# A helical minibinder on an Alicyclobacillus DUF2294 protein

The binder covers a surface of the DUF2294 domain-containing protein from Alicyclobacillus where beta strands lie alongside helices and loops. Aromatic and aliphatic side chains offer hydrophobic contact there, while hydroxyl groups, charged residues and exposed backbone offer polar partners.

Target sequence: MGVHKGDGRGHRASGARFQQPGARGAKKAYRKGPEQITTRFLGSWAICEMRGTLTGMQKFVAKTAEGPRIVHELRTTFVKQIYKDEAVRKEVEDTVGAKLVQLYCDFDVGSDTAMTVYVFDRPLGLDTHRHTG

The binder has 68 residues and two helices, with helix 2 supplying most of the interface.

Starting binder sequence: SLIEKILKKAEKEKEKLSKEFDKVLKSGSSEKSIKKLEKLMSDIDDIEQMMSFLQAELDVVKAAKENR

The two are predicted to dock like this:
């Protein structure tokens, strides 16, 4: 994982520029976030799929017999806590033009896939593929 | 955006904790060092989970702007 300009693109990090040993060793030793992230809209829903979100410790724990259950509980519980951040929620709501009324999430440890469904109080008019290209 | 600012702050805090983790790891394997490592690992994992969720919300915002 190299220094990647404008890597706010989320899952675009392919790792192709990783080859800067020692420059920021401690800084480069930790994981930089999801490998892939995709958001689609359908009616009043925003559906976000993330791949590659397990932390290093979660990967280690997941190898034990009870580990997958423990990791699943930790990840699904944490998402509900973040949902309560009013300022972040407001930015999402202002951008999509509707109020967030519910959030569903699940996580599959085996495939390292997180699914989050944001449910809004009205259809958004943002359906994916209507605006492609 | 606010989400991007929070993510930047989270990255800096995670980096700070990762450096502390490395220092404690190098200082030995006493019982107190192990407890501190466990706390640091938990804190780092909490930050990584928060960042992952915020990245999802940021992607929702970006996708919405593209679909408008």
């Amino acid at each position: 994982m190299g220094v990647h300009k404008g890597d706010g693109r989320g899952h675009r990090a392919s790792g192709a520029r990783f080859q800067q040993p020692g420059a920021r060793g401690a800084k480069k030793a930790y994981r930089k976030g999801p490998e892939q992230i995709t958001t689609r809209f359908l009616g009043s829903w925003a559906i976000c799929e993330m791949r590659g979100t397990l932390t290093g410790m979660q990967k280690f724990v997941a190898k034990t017999a009870e580990g997958p259950r423990i990791v699943h509980e930790l990840r699904t519980t944490f998402v509900k806590q973040i949902y309560k951040d009013e300022a972040v929620r407001k930015e999402v709501e202002d951008t999509v033009g509707a109020k967030l009324v519910q959030l569903y999430c699940d996580f599959d440890v085996g495939s390292d896939t997180a699914m989050t469904v944001y449910v809004f109080d009205r259809p958004l008019g943002l359906d994916t593929h209507r605006h492609t290209g | 955006s606010l989400i991007e600012k929070i993510l930047k702050k989270a990255e800096k805090e995670k980096e700070k904790l990762s450096k502390e983790f490395d220092k404690v790891l190098k200082s030995g394997s006493s019982e107190k060092s192990i407890k501190k490592l466990e706390k640091l690992m938990s804190d780092i994992d909490d930050i990584e989970q928060m960042m992952s969720f915020l990245q999802a919300e940021l992607d929702v915002v970006k996708a919405a702007k593209e679909n408008r």

All structures here are computed, and every effect on binding is an estimate from them that no experiment has checked. Each mutant is compared with the template, meaning the best design so far. Mutations are always in the binder, and target residues are marked as such.

## Helix 2 and the ends of the chain

Problem: What do Q49->Y and A56->G, both in helix 2, do to the starting design?

Solution: Computed binding stays about level, so the template stands. Q49 hydrogen-bonds to target Q58 and rests against target F78. Y49 keeps the F78 contact but bonds to the backbone of target R75 instead. Without its methyl group, position 56 only grazes target M50, so gains and losses may cancel.

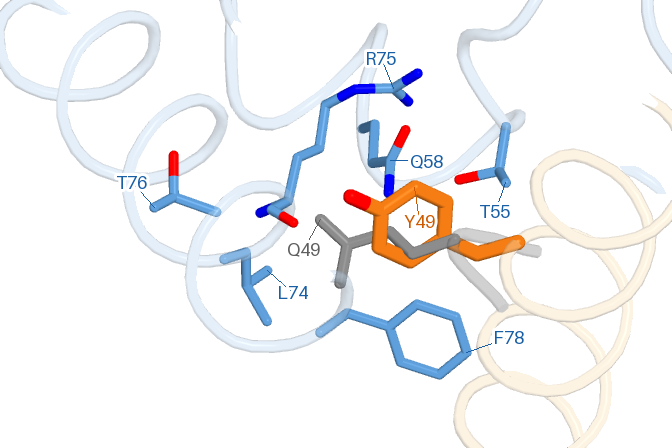
Q49->Y near target Q58, R75 and F78, with the old side chain gray, the new one orange and target residues blue. These views use one predicted model apiece and draw its polar contacts as dashes; the text counts only contacts that most of the models share.

Problem: How do A64->H and R68->Y fare at the C-terminus?

Solution: The mutant comes out behind in the prediction and is dropped. A64 sits against target F41, whereas H64 meets target T95 and V96. Y68 trades arginine's bonds to the backbone of those two residues for contact with target L126. The binder shifts, and D59 and N67 lose bonds to the target backbone, possibly because histidine needs more room.

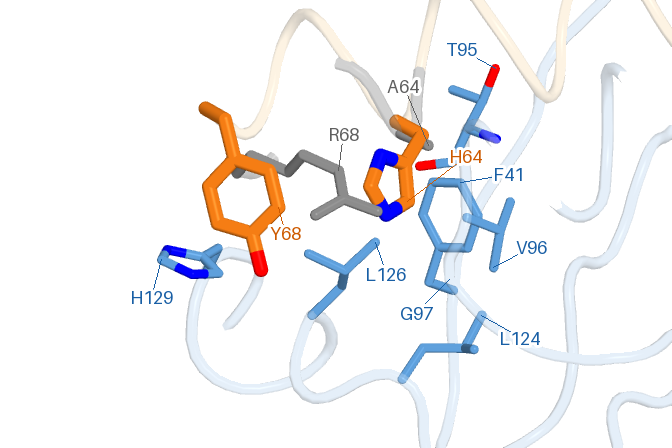
A64->H and R68->Y beside target F41, T95, V96 and L126.

Problem: What follows from L2->I at the start of helix 1 and A63->S late in helix 2?

Solution: The modelled interface improves, and both mutations enter the template. I2 keeps the backbone hydrogen bond to target E91 but loses leucine's contact with target A87. S63 lies against target T39 and F41, as alanine does. These contacts do not explain the gain.

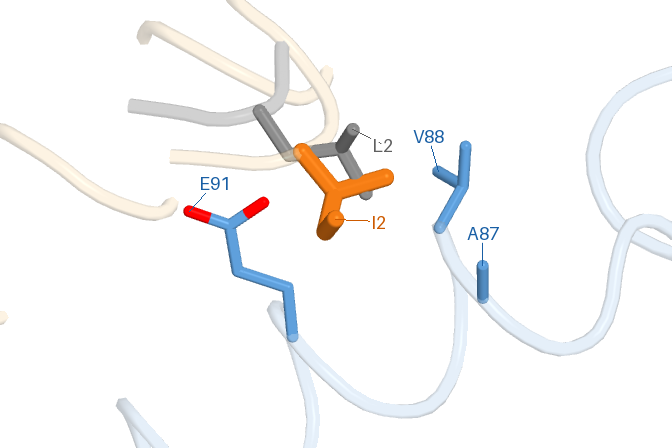
L2->I beside target A87, V88 and E91.

Problem: How does the template respond to I3->A and E15->D in helix 1, with Q49->R?

Solution: Computed binding goes down sharply, and the mutant is discarded. It cannot be placed reliably on the target, so its contacts are unknown. In the template, I3 nestles against target V88 and E91, Q49 engages target Q58, R75 and F78, and E15 has no stable partner. Alanine may remove a hydrophobic anchor, and arginine may be repelled by target R75, but neither effect is isolated.

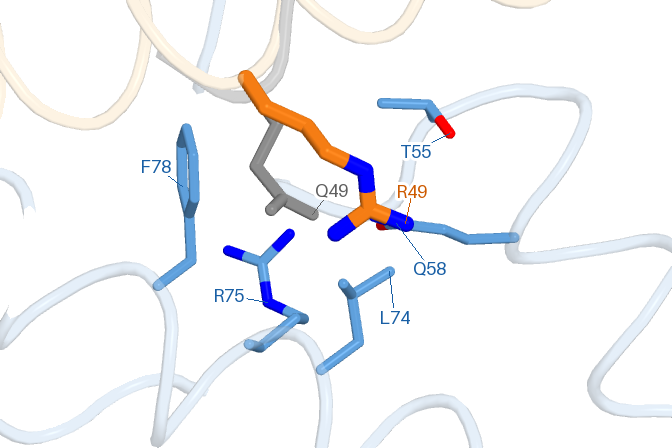
Q49->R laid onto the template's pose, near target Q58, R75 and F78.

## Along the face of helix 2

Problem: What happens when F53->W and V60->I enlarge two hydrophobic side chains?

Solution: The mutant performs about equally in silico and is not kept. W53 retains phenylalanine's contacts with target M50, V79 and I82, exchanging target R75 and F78 for T116. I60 adds target A46 to valine's contacts on the strands. The pose moves and D59 loses its bond to the backbone of target T39, perhaps offsetting any extra burial.

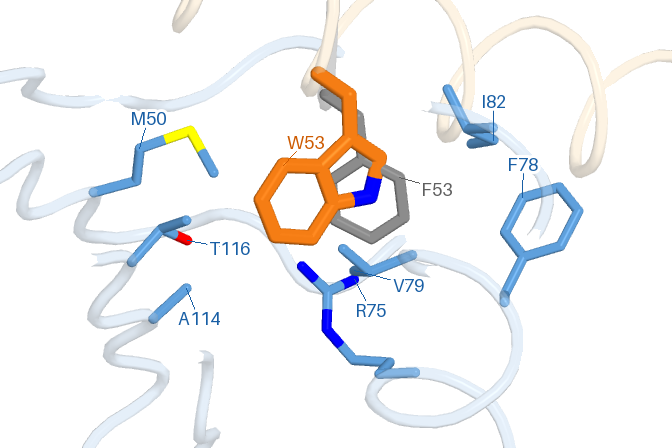
F53->W among target M50, F78, V79, I82 and T116.

Problem: What is the effect of D45->N, Q49->M and D59->H?

Solution: The modelled interaction is about as strong as before, leaving the template unchanged. N45 preserves aspartate's hydrogen bond to target T55, suggesting that the charge is dispensable. M49 gives up the bond to target Q58 and lies against target L74 and F78. H59 keeps a bond to target T39 and adds contact with T38, but lacks aspartate's bond to the T39 backbone.

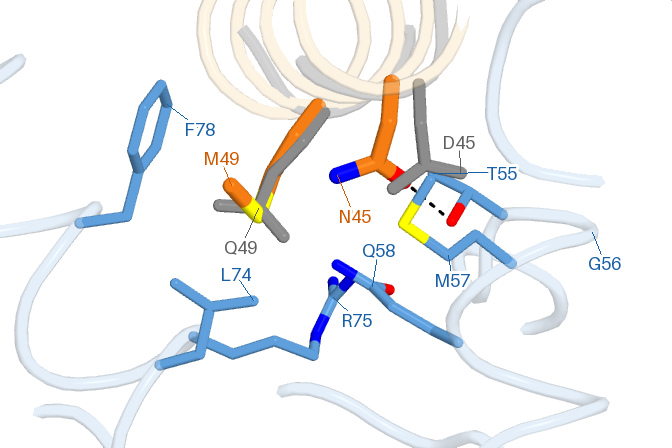
D45->N and Q49->M near target T55, M57, Q58, L74 and F78.

## Helix 1 and the strand-facing positions

Problem: Where do K14->V in helix 1 and S42->W in helix 2 leave the design?

Solution: It comes out roughly even in the prediction, and neither mutation is retained. V14 loses lysine's contact with target Y30. S42 only brushes target M57, and W42 only brushes target R12. The binder shifts, bringing its M41 against target F18, but both mutated positions appear peripheral.

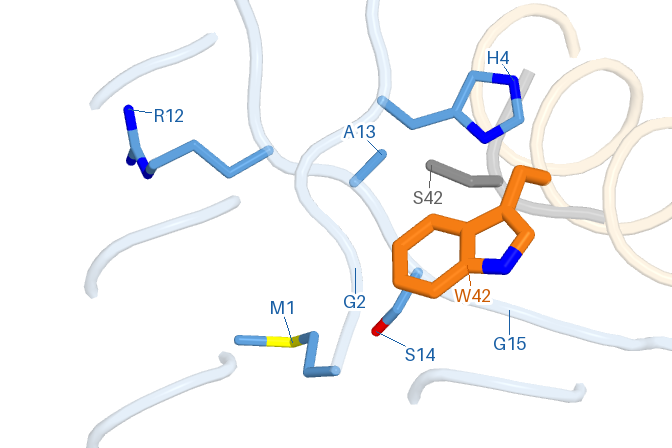
S42->W near target H4, R12, A13 and S14.

Problem: What comes of I6->K in helix 1, with A56->Q and D59->H facing the strands?

Solution: The mutant outperforms the template in silico and replaces it. I6 hardly reaches target V88, whereas K6 lies against it and forms a salt bridge with target D85. Q56 keeps alanine's contact with target M50, adds C48, and hydrogen-bonds to target T116 and Y118. Glutamine's length and amide tip plausibly suit these hydroxyl groups. H59 still bonds to target T39, while its backbone partner switches from target T39 to I37. D59->H also occurs in an earlier neutral mutant, which hints that K6 or Q56 matters more without proving it.

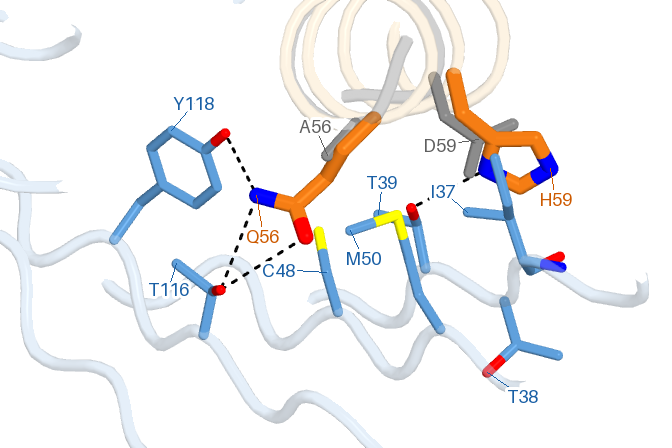
A56->Q and D59->H with target I37, T39, C48, M50, T116 and Y118.

Problem: How do Q49->M, S63->A and the terminal R68->N affect this template?

Solution: Computed binding hardly moves, and the template stays. M49 again exchanges the bond to target Q58 for contact with target L74. A63 keeps serine's contacts and adds target H131, while residue 68 remains at the fringe. A new bond from S52 to target T53 accompanies these changes without a net benefit.

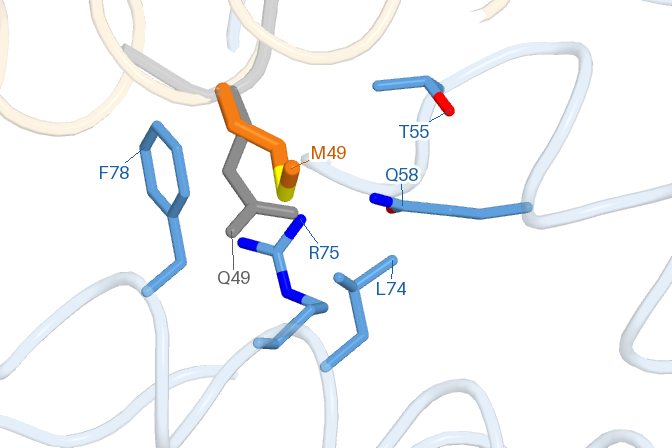
Q49->M beside target Q58, L74, R75 and F78.

## Against the target's helices

Problem: What do S1->R and I3->Y at the N-terminus do alongside Q49->W?

Solution: The modelled interface deteriorates greatly, and the mutant is set aside. R1 loses serine's hydrogen bond to target E91, and the I2 backbone lets go of E91 too. Y3 still touches target V88 and E91 and bonds to the backbone of target V88 and V92, but binder E57 loses contact with that pair. W49 stays against target R75 and F78 without bonding to Q58. Since an aromatic residue at 49 is tolerated earlier, the disturbed N-terminus seems the likelier cause.

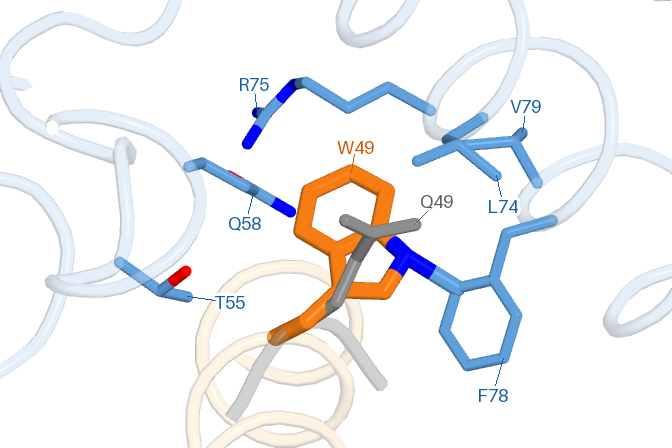
Q49->W near target Q58, R75, F78 and V79.

Problem: How does S18->H in helix 1 fare with D45->N and F53->E in helix 2?

Solution: The modelled interaction gets stronger, and this mutant becomes the template. F53 rests on hydrophobic target V79 and I82. In a shifted pose, E53 instead lies along target F78, K80 and Q81, forming a salt bridge with K80 and a hydrogen bond to the Q81 backbone. Binder E57 now touches target I82, and Q49 bonds to target R75. N45 keeps aspartate's contacts, and H18 just skims target Y30. The polar network around E53 is thus a plausible source of the gain, though it is not tested alone.

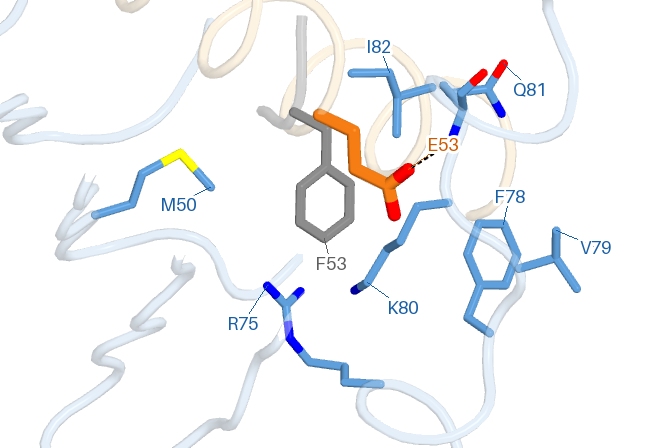
F53->E among target F78, V79, K80, Q81 and I82.

Problem: What results from D22->F in helix 1, with N45->Q and V61->L in helix 2?

Solution: The mutant comes out far behind in the prediction and is dropped. It adopts a different pose, with the previously unengaged position 22 against target E49 and M115. Q45 leaves target T55 and M57 for Y104, and L61 loses valine's hold on target E91, V92 and T95. An exposed phenylalanine may favor another patch, or the longer side chains may fit the original site poorly.

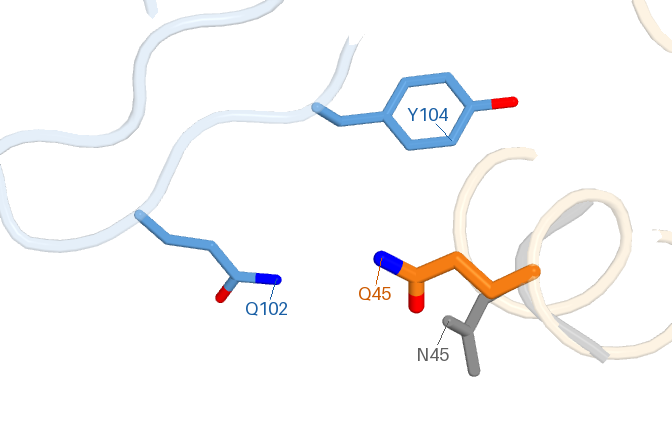
N45->Q near target Q102 and Y104, with the old binder laid onto the new pose.

Problem: What changes with I3->F and E4->Y in helix 1, plus S52->V in helix 2?

Solution: Computed binding goes down, so the template is retained. F3 touches target V88 and E91 as isoleucine does, but residues 1 to 3 lose their hydrogen bonds to E91. Y4 finds no lasting partner, while V52 sits more closely than serine against target M50 and T53. Every mutant replacing I3 falls behind, suggesting that its shape positions the N-terminus, although other mutations always accompany the change.

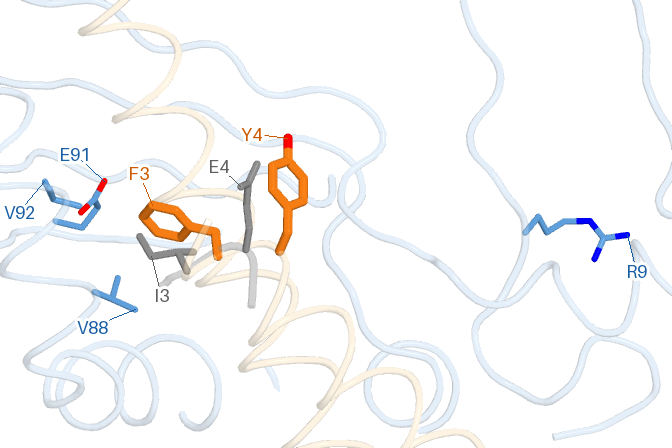
I3->F and E4->Y near target V88, E91 and V92.

## The loops and edges of the site

Problem: What do A10->L, K14->H and D22->E do along helix 1?

Solution: The modelled interface is essentially unchanged, and none is carried forward. Positions 10 and 22 lack stable target contacts before and after, and H14 loses only lysine's glancing touch on target K32. This stretch seems to contribute little directly.

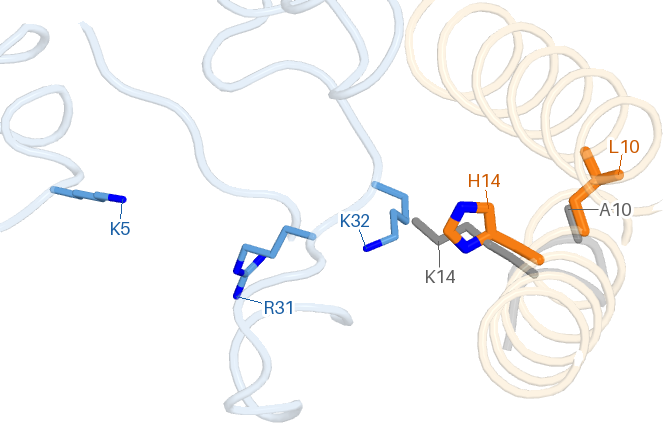
A10->L and K14->H with target K5, R31 and K32.

Problem: How do S52->T and Q55->K fare in the middle of helix 2?

Solution: The modelled interaction gets weaker, and the template stands. T52 makes fuller contact than serine with target P34, M50 and T53. However, K55 loses glutamine's bond to the backbone of target K32 and its close fit against P34, while E53 loosens against target K80. A neutral amide may suit this loop better than a positive charge, though crowding by T52 could contribute.

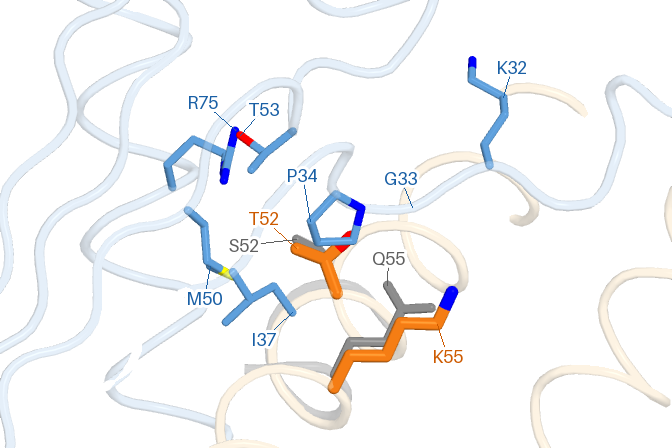
S52->T and Q55->K beside target K32, P34, M50 and T53.

Problem: What follows from S1->Q at one end of the binder, with S63->A and A64->M near the other?

Solution: The mutant underperforms in silico by a wide margin and is discarded. Q1 bonds to target E91 through its backbone, replacing serine's side-chain bond. A63 again adds target H131. M64 extends beyond target F41 to T95, V96 and L126, while E53 loses its bond to the backbone of target Q81. Both mutants that enlarge A64 lose ground, so bulk here may disturb the seating of the helix, though Q1 may share the blame.

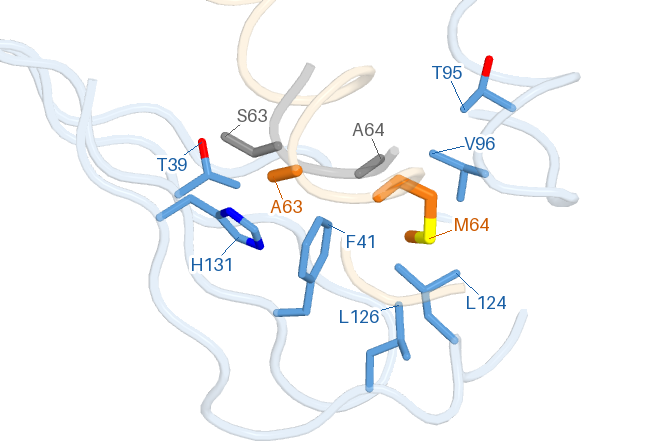
S63->A and A64->M among target T39, F41, T95, V96 and L126.

Problem: What is the effect of K12->H in helix 1 with N45->E in helix 2?

Solution: Computed binding holds about steady, and the template is unchanged. Position 12 has no regular target contact in either form. E45 keeps the bond to target T55 and adds one to Q58, but loses contact with target M57, apparently an even trade.

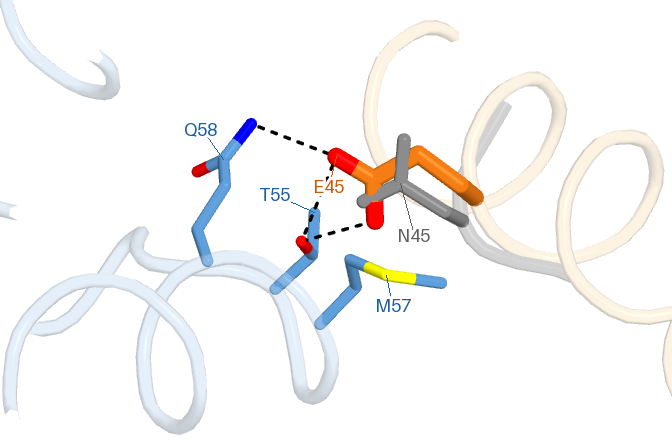
N45->E beside target T55, M57 and Q58.

## The whole interface

The best design carries L2->I, I6->K, S18->H, D45->N, F53->E, A56->Q, D59->H and A63->S. It comes out far ahead of the starting design in the prediction, and its interface is modelled with confidence.

Final binder sequence: SIIEKKLKKAEKEKEKLHKEFDKVLKSGSSEKSIKKLEKLMSDINDIEQMMSELQQELHVVKSAKENR

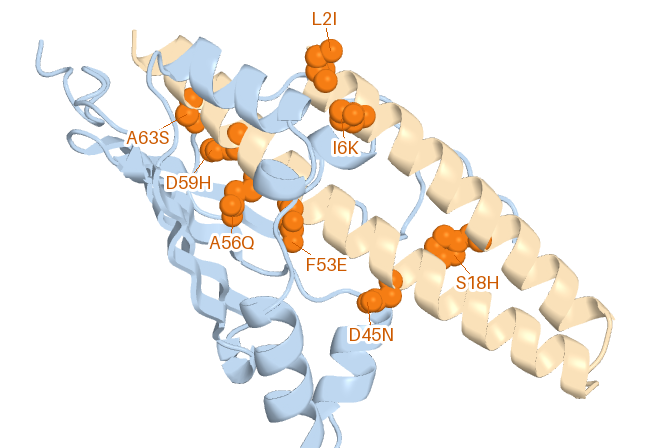
The final complex, with the target pale blue, the binder pale orange and side chains that differ from the start as orange spheres.

The predictions favor a binder whose helix 2 combines compact hydrophobic residues with well-placed polar ones. In the middle, that means an acidic E53 for target K80, a long amide at 56 for target T116 and Y118, and Q55 for the loop at target K32. H59 bonds along the strand at target I37 and T39. V60 and a small A64 cover target F41, while V61 meets target V92 and T95. Position 45 accepts D, N or E as a partner for target T55, and position 49 appears to tolerate Q, M or Y against target F78.

On helix 1, the predictions favor S1 and the adjacent backbone bonding to target E91, a branched I3 against target V88, and a positive K6 beside target D85. They disfavor mutants that make I3 tiny or aromatic, enlarge A64, pair T52 with K55, or combine F22 with longer side chains at 45 and 61. These preferences are inferred from grouped mutations, but they suggest avoiding added bulk that costs existing hydrogen bonds.